# A nanobody against a Streptomyces VOC family protein

The starting design is a 116-residue nanobody (VHH) set against a VOC family protein from Streptomyces. Residues are numbered sequentially along each chain, not by an antibody scheme.

Target: MSALDFYAHVATRGDALGAGLGADPDAWEAVLGAQCLDVPGGGLLRRDYGLVEINFSVGQPGRQGRMACFGFGVKIQPLLYVPSADMVPPALTQKHGDFATRVRFGELQAAILALGHTIELDTDNTSRDTDCYRVSDSAARIHVITDPDPYGSGAPDPDGHQVGDVWSIDL

Starting design: QVQLVESGGGLVQPRGSLRLSCAASGFTFSINYMSWYRQAPGKEREMVSTISIFLGITNYSDSVKGRFTISRDNAKNTVYLHMNSLKPEDTAVYYCNARSPLRGPWGQGTQVTVSS

Computed backbone of the complex, before any changes:
């Protein structure tokens, strides 16, 4: 299974190796490992694996409960300048192989369509420098670069972004 | 890269209010989550509040729930933290982070001091 298969799976199924929205911190650790940075905040927890970043909170008011994931993201853009060995949890490289520094939206879109999902522009979350896409039957959003000169300076983007690069996949 | 500038801190009396701002530039609304953190002297940085940029879902730490409100203004590329009913224990440098707490970037922060 490739890294592209991983990204398409997250975008369509909303999980990383079986952990997703509603999973507790132990369930996420079981699939991604213990090598992460945690920042707690009394009923909140932010967990950072590099490529995957996870937000947890205790349950809804009136339902005192366990801490559970209310959102996570796959942060692809930093692969342009951070070595994949420092960004990608070993569990993902073991299953999906090498993670390329760049993911092109055309390739990700084709993989998602091949899985039987459709993609459309989410105009409410599109910005000047990115487009946001939603995937059918999924809570995921895909952010794609449309302007590599976000400062309007005429200078090249120092991180090497290109139009059509996938920035992130977020739930 | 995303650049973040926090502002709006200051000295305030107990039960007072402040509105913090986090202005982001660069790829501003490709960011799915914007979070406020705080760090008091000699303490670890702690998470205060988070907003999902594209879904508008908000979450708060137990110590601020009911007193603080996080919101966004897409047109200004800015996230706000409106702080009400301030207590001396809210005294800290407040930081916003739109990226990785592990890798940053972190802003300079804005000092909030609640006198007794």
């Amino acid at each position: 299974m490739s890294a592209l298969d991983f990204y398409a799976h997250v975008a369509t199924r909303g999980d990383a190796l079986g952990a997703g929205l509603g999973a507790d911190p132990d369930a996420w650790e079981a699939v991604l490992g213990a090598q992460c940075l945690d920042v707690p905040g009394g009923g909140l927890l932010r967990r950072d694996y590099g490529l995957v970043e996870i937000n947890f909170s205790v349950g809804q008011p009136g339902r005192q409960g366990r801490m559970a994931c209310f959102g996570f993201g796959v942060k692809i853009q930093p692969l342009l300048y951070v070595p994949s060995a420092d960004m990608v949890p070993p569990a993902l490289t073991q299953k999906h192989g090498d993670f390329a520094t760049r993911v092109r939206f055309g390739e990700l879109q084709a993989a998602i369509l091949a899985l039987g999902h459709t993609i459309e522009l989410d105009t409410d979350n599109t910005s000047r420098d990115t487009d946001c896409y939603r995937v059918s039957d999924s809570a995921a959003r895909i952010h794609v670069i449309t302007d590599p000169d976000p400062y309007g300076s005429g200078a090249p983007d120092p991180d090497g972004h290109q139009v059509g690069d996938v920035w992130s996949i977020d739930l | 890269q995303v650049q973040l500038v926090e502002s709006g801190g200051g000295l305030v009396q107990p039960r007072g209010s402040l509105r913090l701002s986090c202005a982001a530039s660069g790829f501003t609304f490709s960011i799915n989550y914007m979070s406020w953190y705080r760090q008091a002297p000699g303490k670890e940085r702690e998470m205060v509040s988070t907003i999902s940029i594209f879904l508008g879902i908000t979450n708060y730490s137990d110590s601020v729930k009911g007193r603080f409100t996080i919101s966004r203004d897409n047109a200004k590329n800015t996230v706000y933290l409106h702080m009400n009913s301030l207590k001396p224990e809210d005294t800290a440098v407040y930081y916003c982070n739109a990226r990785s707490p592990l890798r940053g970037p972190w802003g300079q922060g804005t000092q909030v001091t609640v006198s007794s």

The binder's CDR3 lies against target Leu37, Arg46 and Asp48, reaching out to Met87. CDR1 packs around target Asp129 and Trp167, while CDR2 meets target Ser57, Phe70, Asn125 and Arg141. The framework also takes part, making backbone hydrogen bonds to target Pro40 and Gly42.

All structures and outcomes here come from a prediction model, and none has been tested experimentally. Each step is compared with the current lead, initially the starting design.

## Step 1: R103P

Predicted binding is weaker. In CDR3, Arg103 packs on target Val82 and Met87 and hydrogen bonds to the Asp86 backbone. Proline trades these for target Leu37, and binder Arg99 and Pro101 lose hold of target Arg46. The short, rigid ring probably both lacks reach and disturbs the loop.

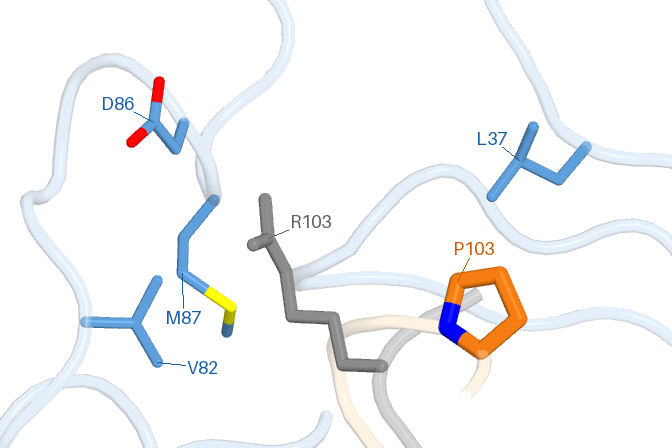
R103P near target Val82, Asp86 and Met87, with the old side chain gray, the new one orange and target residues blue. The close-ups each come from a single predicted structure, whose polar contacts are dashed; the text follows the consensus of the predictions, so the two can differ.

## Step 2: F27Y

This replacement leaves predicted binding about the same. Either CDR1 ring packs on target Asp129, Ile145, Pro150 and Trp167, so the added hydroxyl seems to offer little. The lead keeps Phe27.

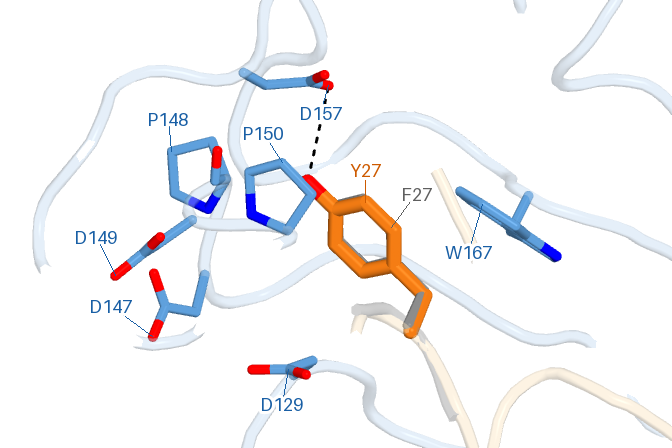
F27Y beside target Asp129, Pro150 and Trp167.

## Step 3: F54P

Proline here gives weaker predicted binding. Phe54 extends from CDR2 to target Asn125, Arg141 and Asp170, whereas proline only grazes Asn125. The position appears to need a side chain that can reach this polar patch.

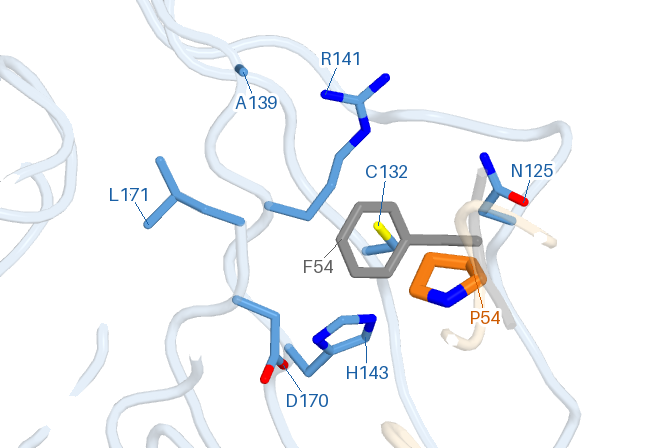
F54P with target Asn125, Arg141 and Asp170.

## Step 4: N59H

Predicted binding is stronger, and this variant becomes the current lead. Like asparagine, histidine in CDR2 hydrogen bonds to target Ser57 and packs on Phe70, though it gives up Leu44. Binder Tyr33 now meets that same phenylalanine. A polar ring may suit a site that pairs a hydroxyl with an aromatic face.

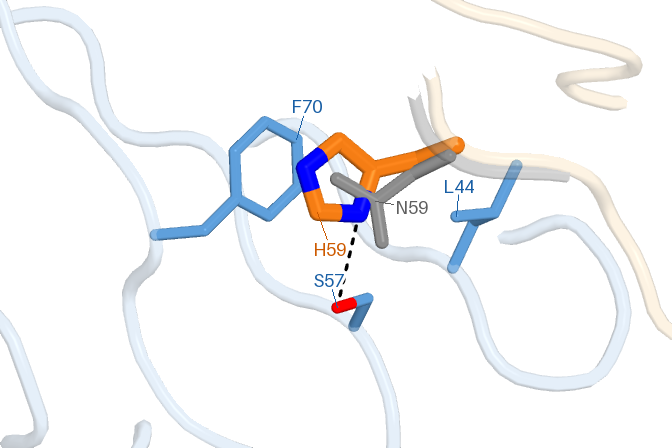
N59H among target Leu44, Ser57 and Phe70.

## Step 5: L102F

The larger side chain makes predicted binding weaker. CDR3's Leu102 packs on target Leu37 and Asp48. Phenylalanine retains Asp48, including a backbone hydrogen bond, but exchanges Leu37 for Gly50. Losing the hydrophobic pairing of leucines is a plausible cost.

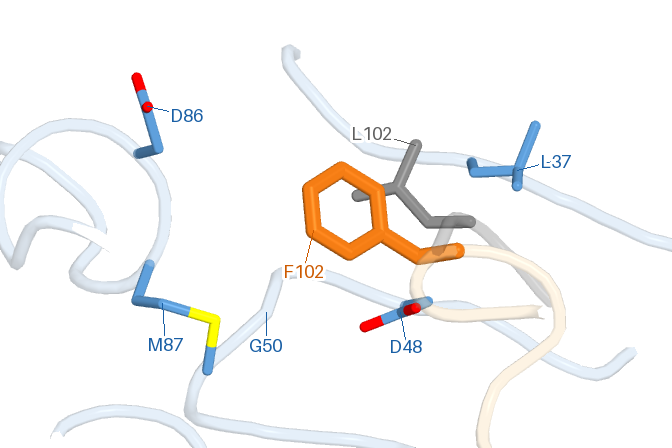
L102F with target Leu37, Asp48 and Gly50.

## Step 6: F27Y + S35Q

Predicted binding is essentially unchanged, so neither replacement is kept. In CDR1, Ser35 only brushes target Arg46, while glutamine hydrogen bonds to it and to Asn55. Meanwhile Tyr27 loses phenylalanine's packing on target Ile145, His161 and Trp167. Gain and loss may cancel.

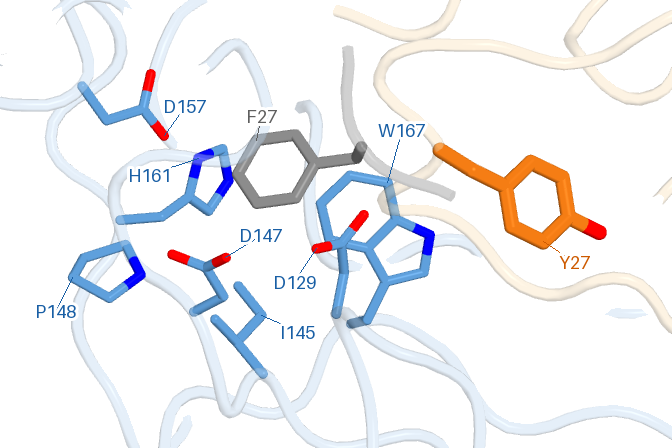
F27Y near target Asp129, Ile145, His161 and Trp167.

## Step 7: N32L + P101K

Predicted binding is far weaker, and the model cannot place the binder reliably. In the lead, CDR1's Asn32 rests on target Asp170, and CDR3's Pro101 on target Arg46 and Asp48. Leucine brings a greasy group to a charged area, while lysine loosens the loop and adds positive charge near an arginine. Either could be responsible.

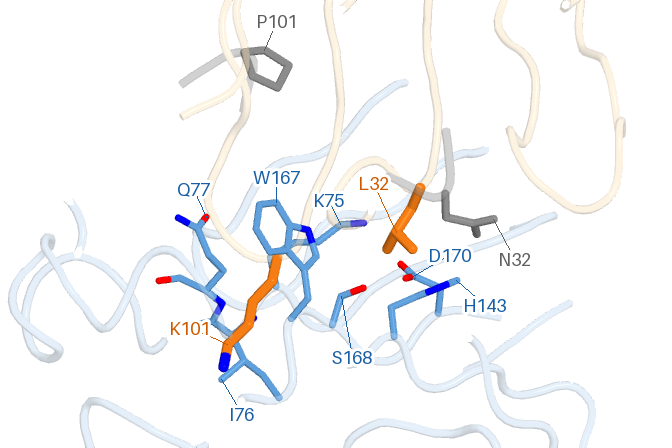
N32L + P101K laid onto the lead's pose, with target Lys75, Trp167 and Asp170.

## Step 8: S35T + F54A

This pair yields weaker predicted binding. Thr35, like serine, hardly meets target Arg46. Ala54 gives up phenylalanine's packing on target Asn125 and His143, and binder Pro101 slips off target Arg46 and Asp48. Lost reach at 54 would echo step 3, although neither replacement is isolated.

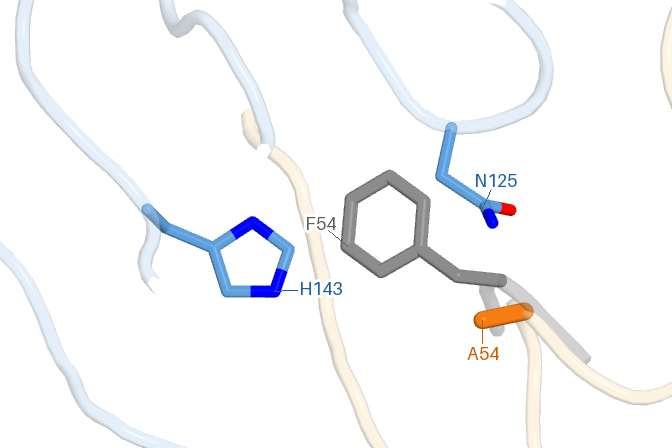
F54A beside target Asn125 and His143.

## Step 9: F54E

With glutamate, predicted binding is stronger, and the replacement joins the lead. Phenylalanine simply packs on target Asn125 and His143. Glu54 keeps Asn125, hydrogen bonds to His143 and reaches Arg141. It probably supplies the length that proline and alanine lack, plus a charge suited to these partners.

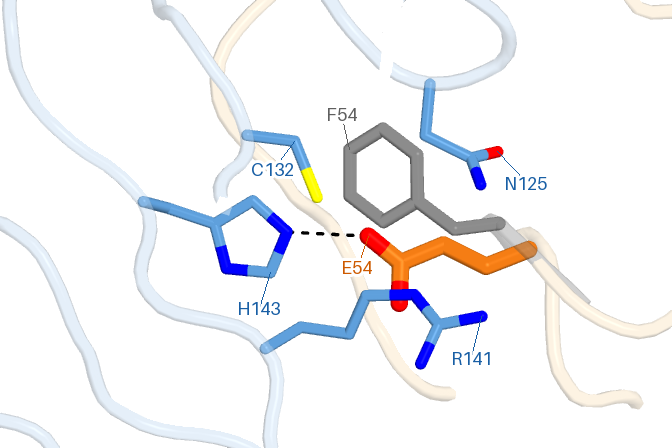
F54E with target Asn125, Arg141 and His143.

## Step 10: F29E + N32D

Predicted binding is stronger, and both CDR1 replacements are carried forward. Position 32, previously packed on target Asp170, now forms a salt bridge with target Lys75. Position 29 moves from target Trp167 to Asp129 and Thr130. Each new acid sits near a target aspartate, Asp170 or Asp129, so the salt bridge may outweigh some repulsion, but the credit cannot be divided.

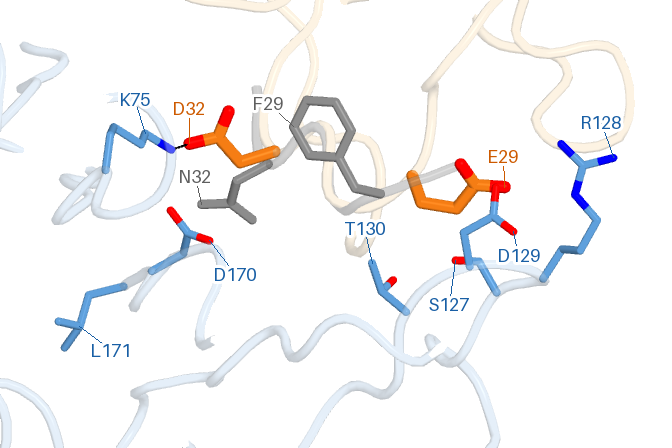
F29E + N32D near target Lys75, Asp129, Thr130 and Asp170.

## Step 11: R99I + R103V

Far weaker predicted binding follows, with no dependable pose. In the lead's CDR3, Arg99 makes a backbone hydrogen bond to target Arg46 and packs on Trp167, while Arg103 lies on target Met87. Shorter, branched side chains may fail to reach or may reshape the loop.

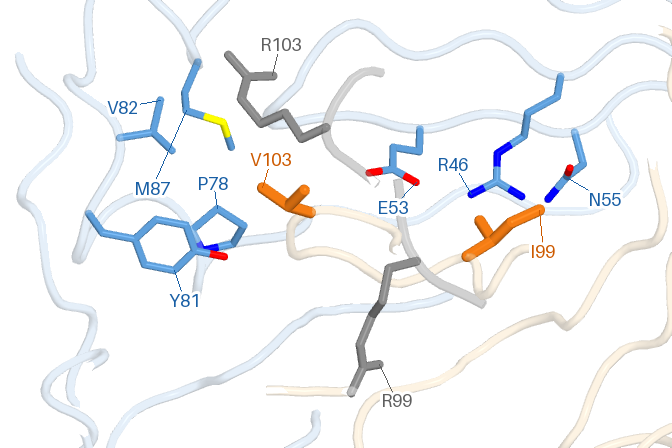
R99I + R103V laid onto the lead's pose, with target Arg46, Val82 and Met87.

## Step 12: S35G

Predicted binding becomes far weaker. Serine has only a glancing contact with target Arg46, glycine has no steady one, and binder His59 loses its hydrogen bond to target Ser57. These changes hardly explain so large a drop. Perhaps a side chain at 35 supports the nanobody's own binding face.

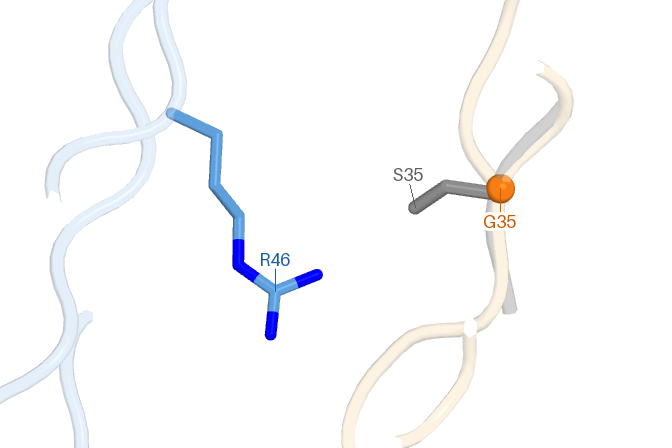
S35G beside target Arg46.

## Step 13: R103S

Here predicted binding is weaker. Arginine's long chain packs on target Met87, whereas serine finds no lasting partner. As with proline, insufficient reach is a likely reason.

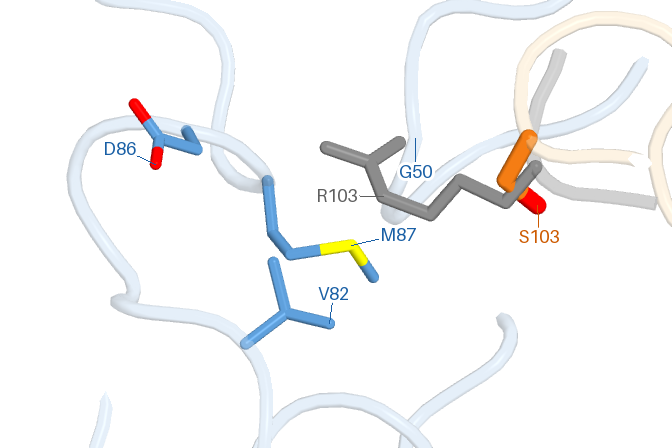
R103S near target Val82, Asp86 and Met87.

## Step 14: F27N

There is no appreciable change in predicted binding, and Phe27 stays. Asparagine drops target Asp129 but still packs on Pro150, Tyr151 and Trp167. An aromatic ring seems optional here.

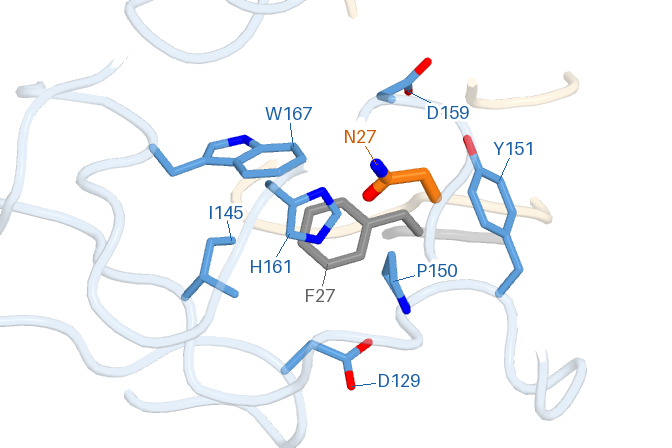
F27N with target Asp129, Pro150, Tyr151 and Trp167.

## Step 15: E29H + R99L

Predicted binding holds about level, so the lead is unchanged. His29 removes the like-charge pairing with target Asp129 and hydrogen bonds to Ser127. Leu99 loses arginine's hydrogen bond to target Arg46 and its packing on Trp167. The effects may offset, or both may be small.

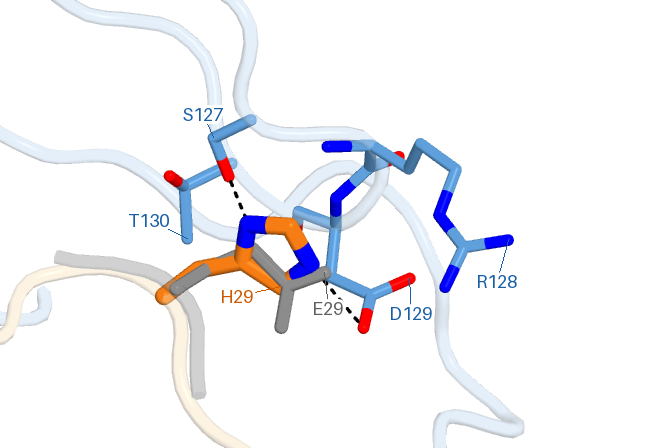
E29H beside target Ser127, Asp129 and Thr130.

## Step 16: R99K + R103Y

The result is far weaker predicted binding, without a trustworthy pose. Lys99 preserves the charge of the arginine that meets target Arg46 and Trp167, while Tyr103 puts an uncharged ring where arginine meets target Met87. Since a variant with Leu99 holds level, suspicion falls on position 103, though this pair cannot settle it.

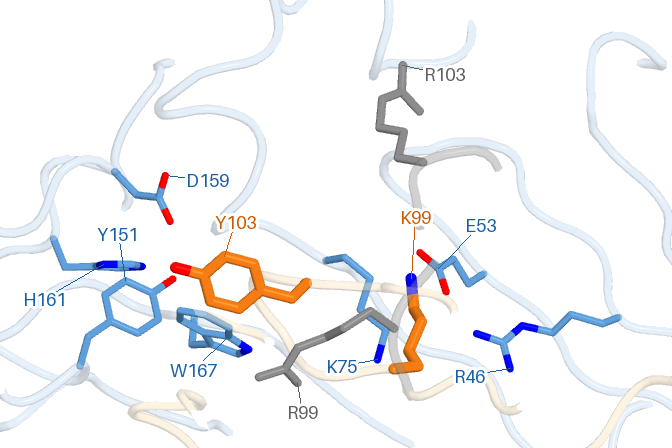
R99K + R103Y laid onto the lead's pose, with target Arg46, Glu53 and Trp167.

## The resulting design

The best design is the lead from step 10, carrying F29E + N32D + F54E + N59H. Its predicted binding is far stronger than the start's, and its interface is modelled with confidence. In that model, Glu54 forms a salt bridge with target Arg141 and hydrogen bonds to Asn125.

Final design: QVQLVESGGGLVQPRGSLRLSCAASGFTESIDYMSWYRQAPGKEREMVSTISIELGITHYSDSVKGRFTISRDNAKNTVYLHMNSLKPEDTAVYYCNARSPLRGPWGQGTQVTVSS

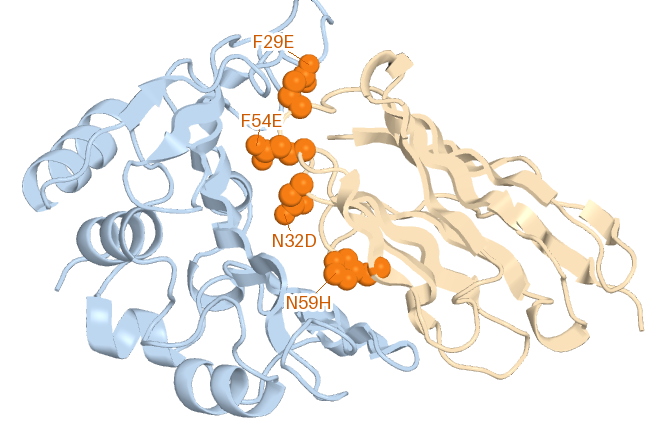
The whole final complex, with the target pale blue, the binder pale orange and the side chains that differ from the start as orange spheres.

## What this target wants from a binder

The predictions favor an acid with reach at binder position 54, facing target Arg141, and histidine at 59, against target Ser57 and Phe70. They also favor Glu29 and Asp32 as a pair, with the latter bridging to target Lys75.

In CDR3, they favor keeping Pro101 and Leu102 over target Arg46, Asp48 and Leu37, and Arg103 on target Met87. The framework's backbone hydrogen bonds to target Pro40 and Gly42 appear in both the starting and final models. Position 27 is forgiving, accepting tyrosine or asparagine.

The predictions argue against short side chains at 54 or 103, phenylalanine at 102, glycine at 35, Leu32 combined with Lys101, and replacing both CDR3 arginines together.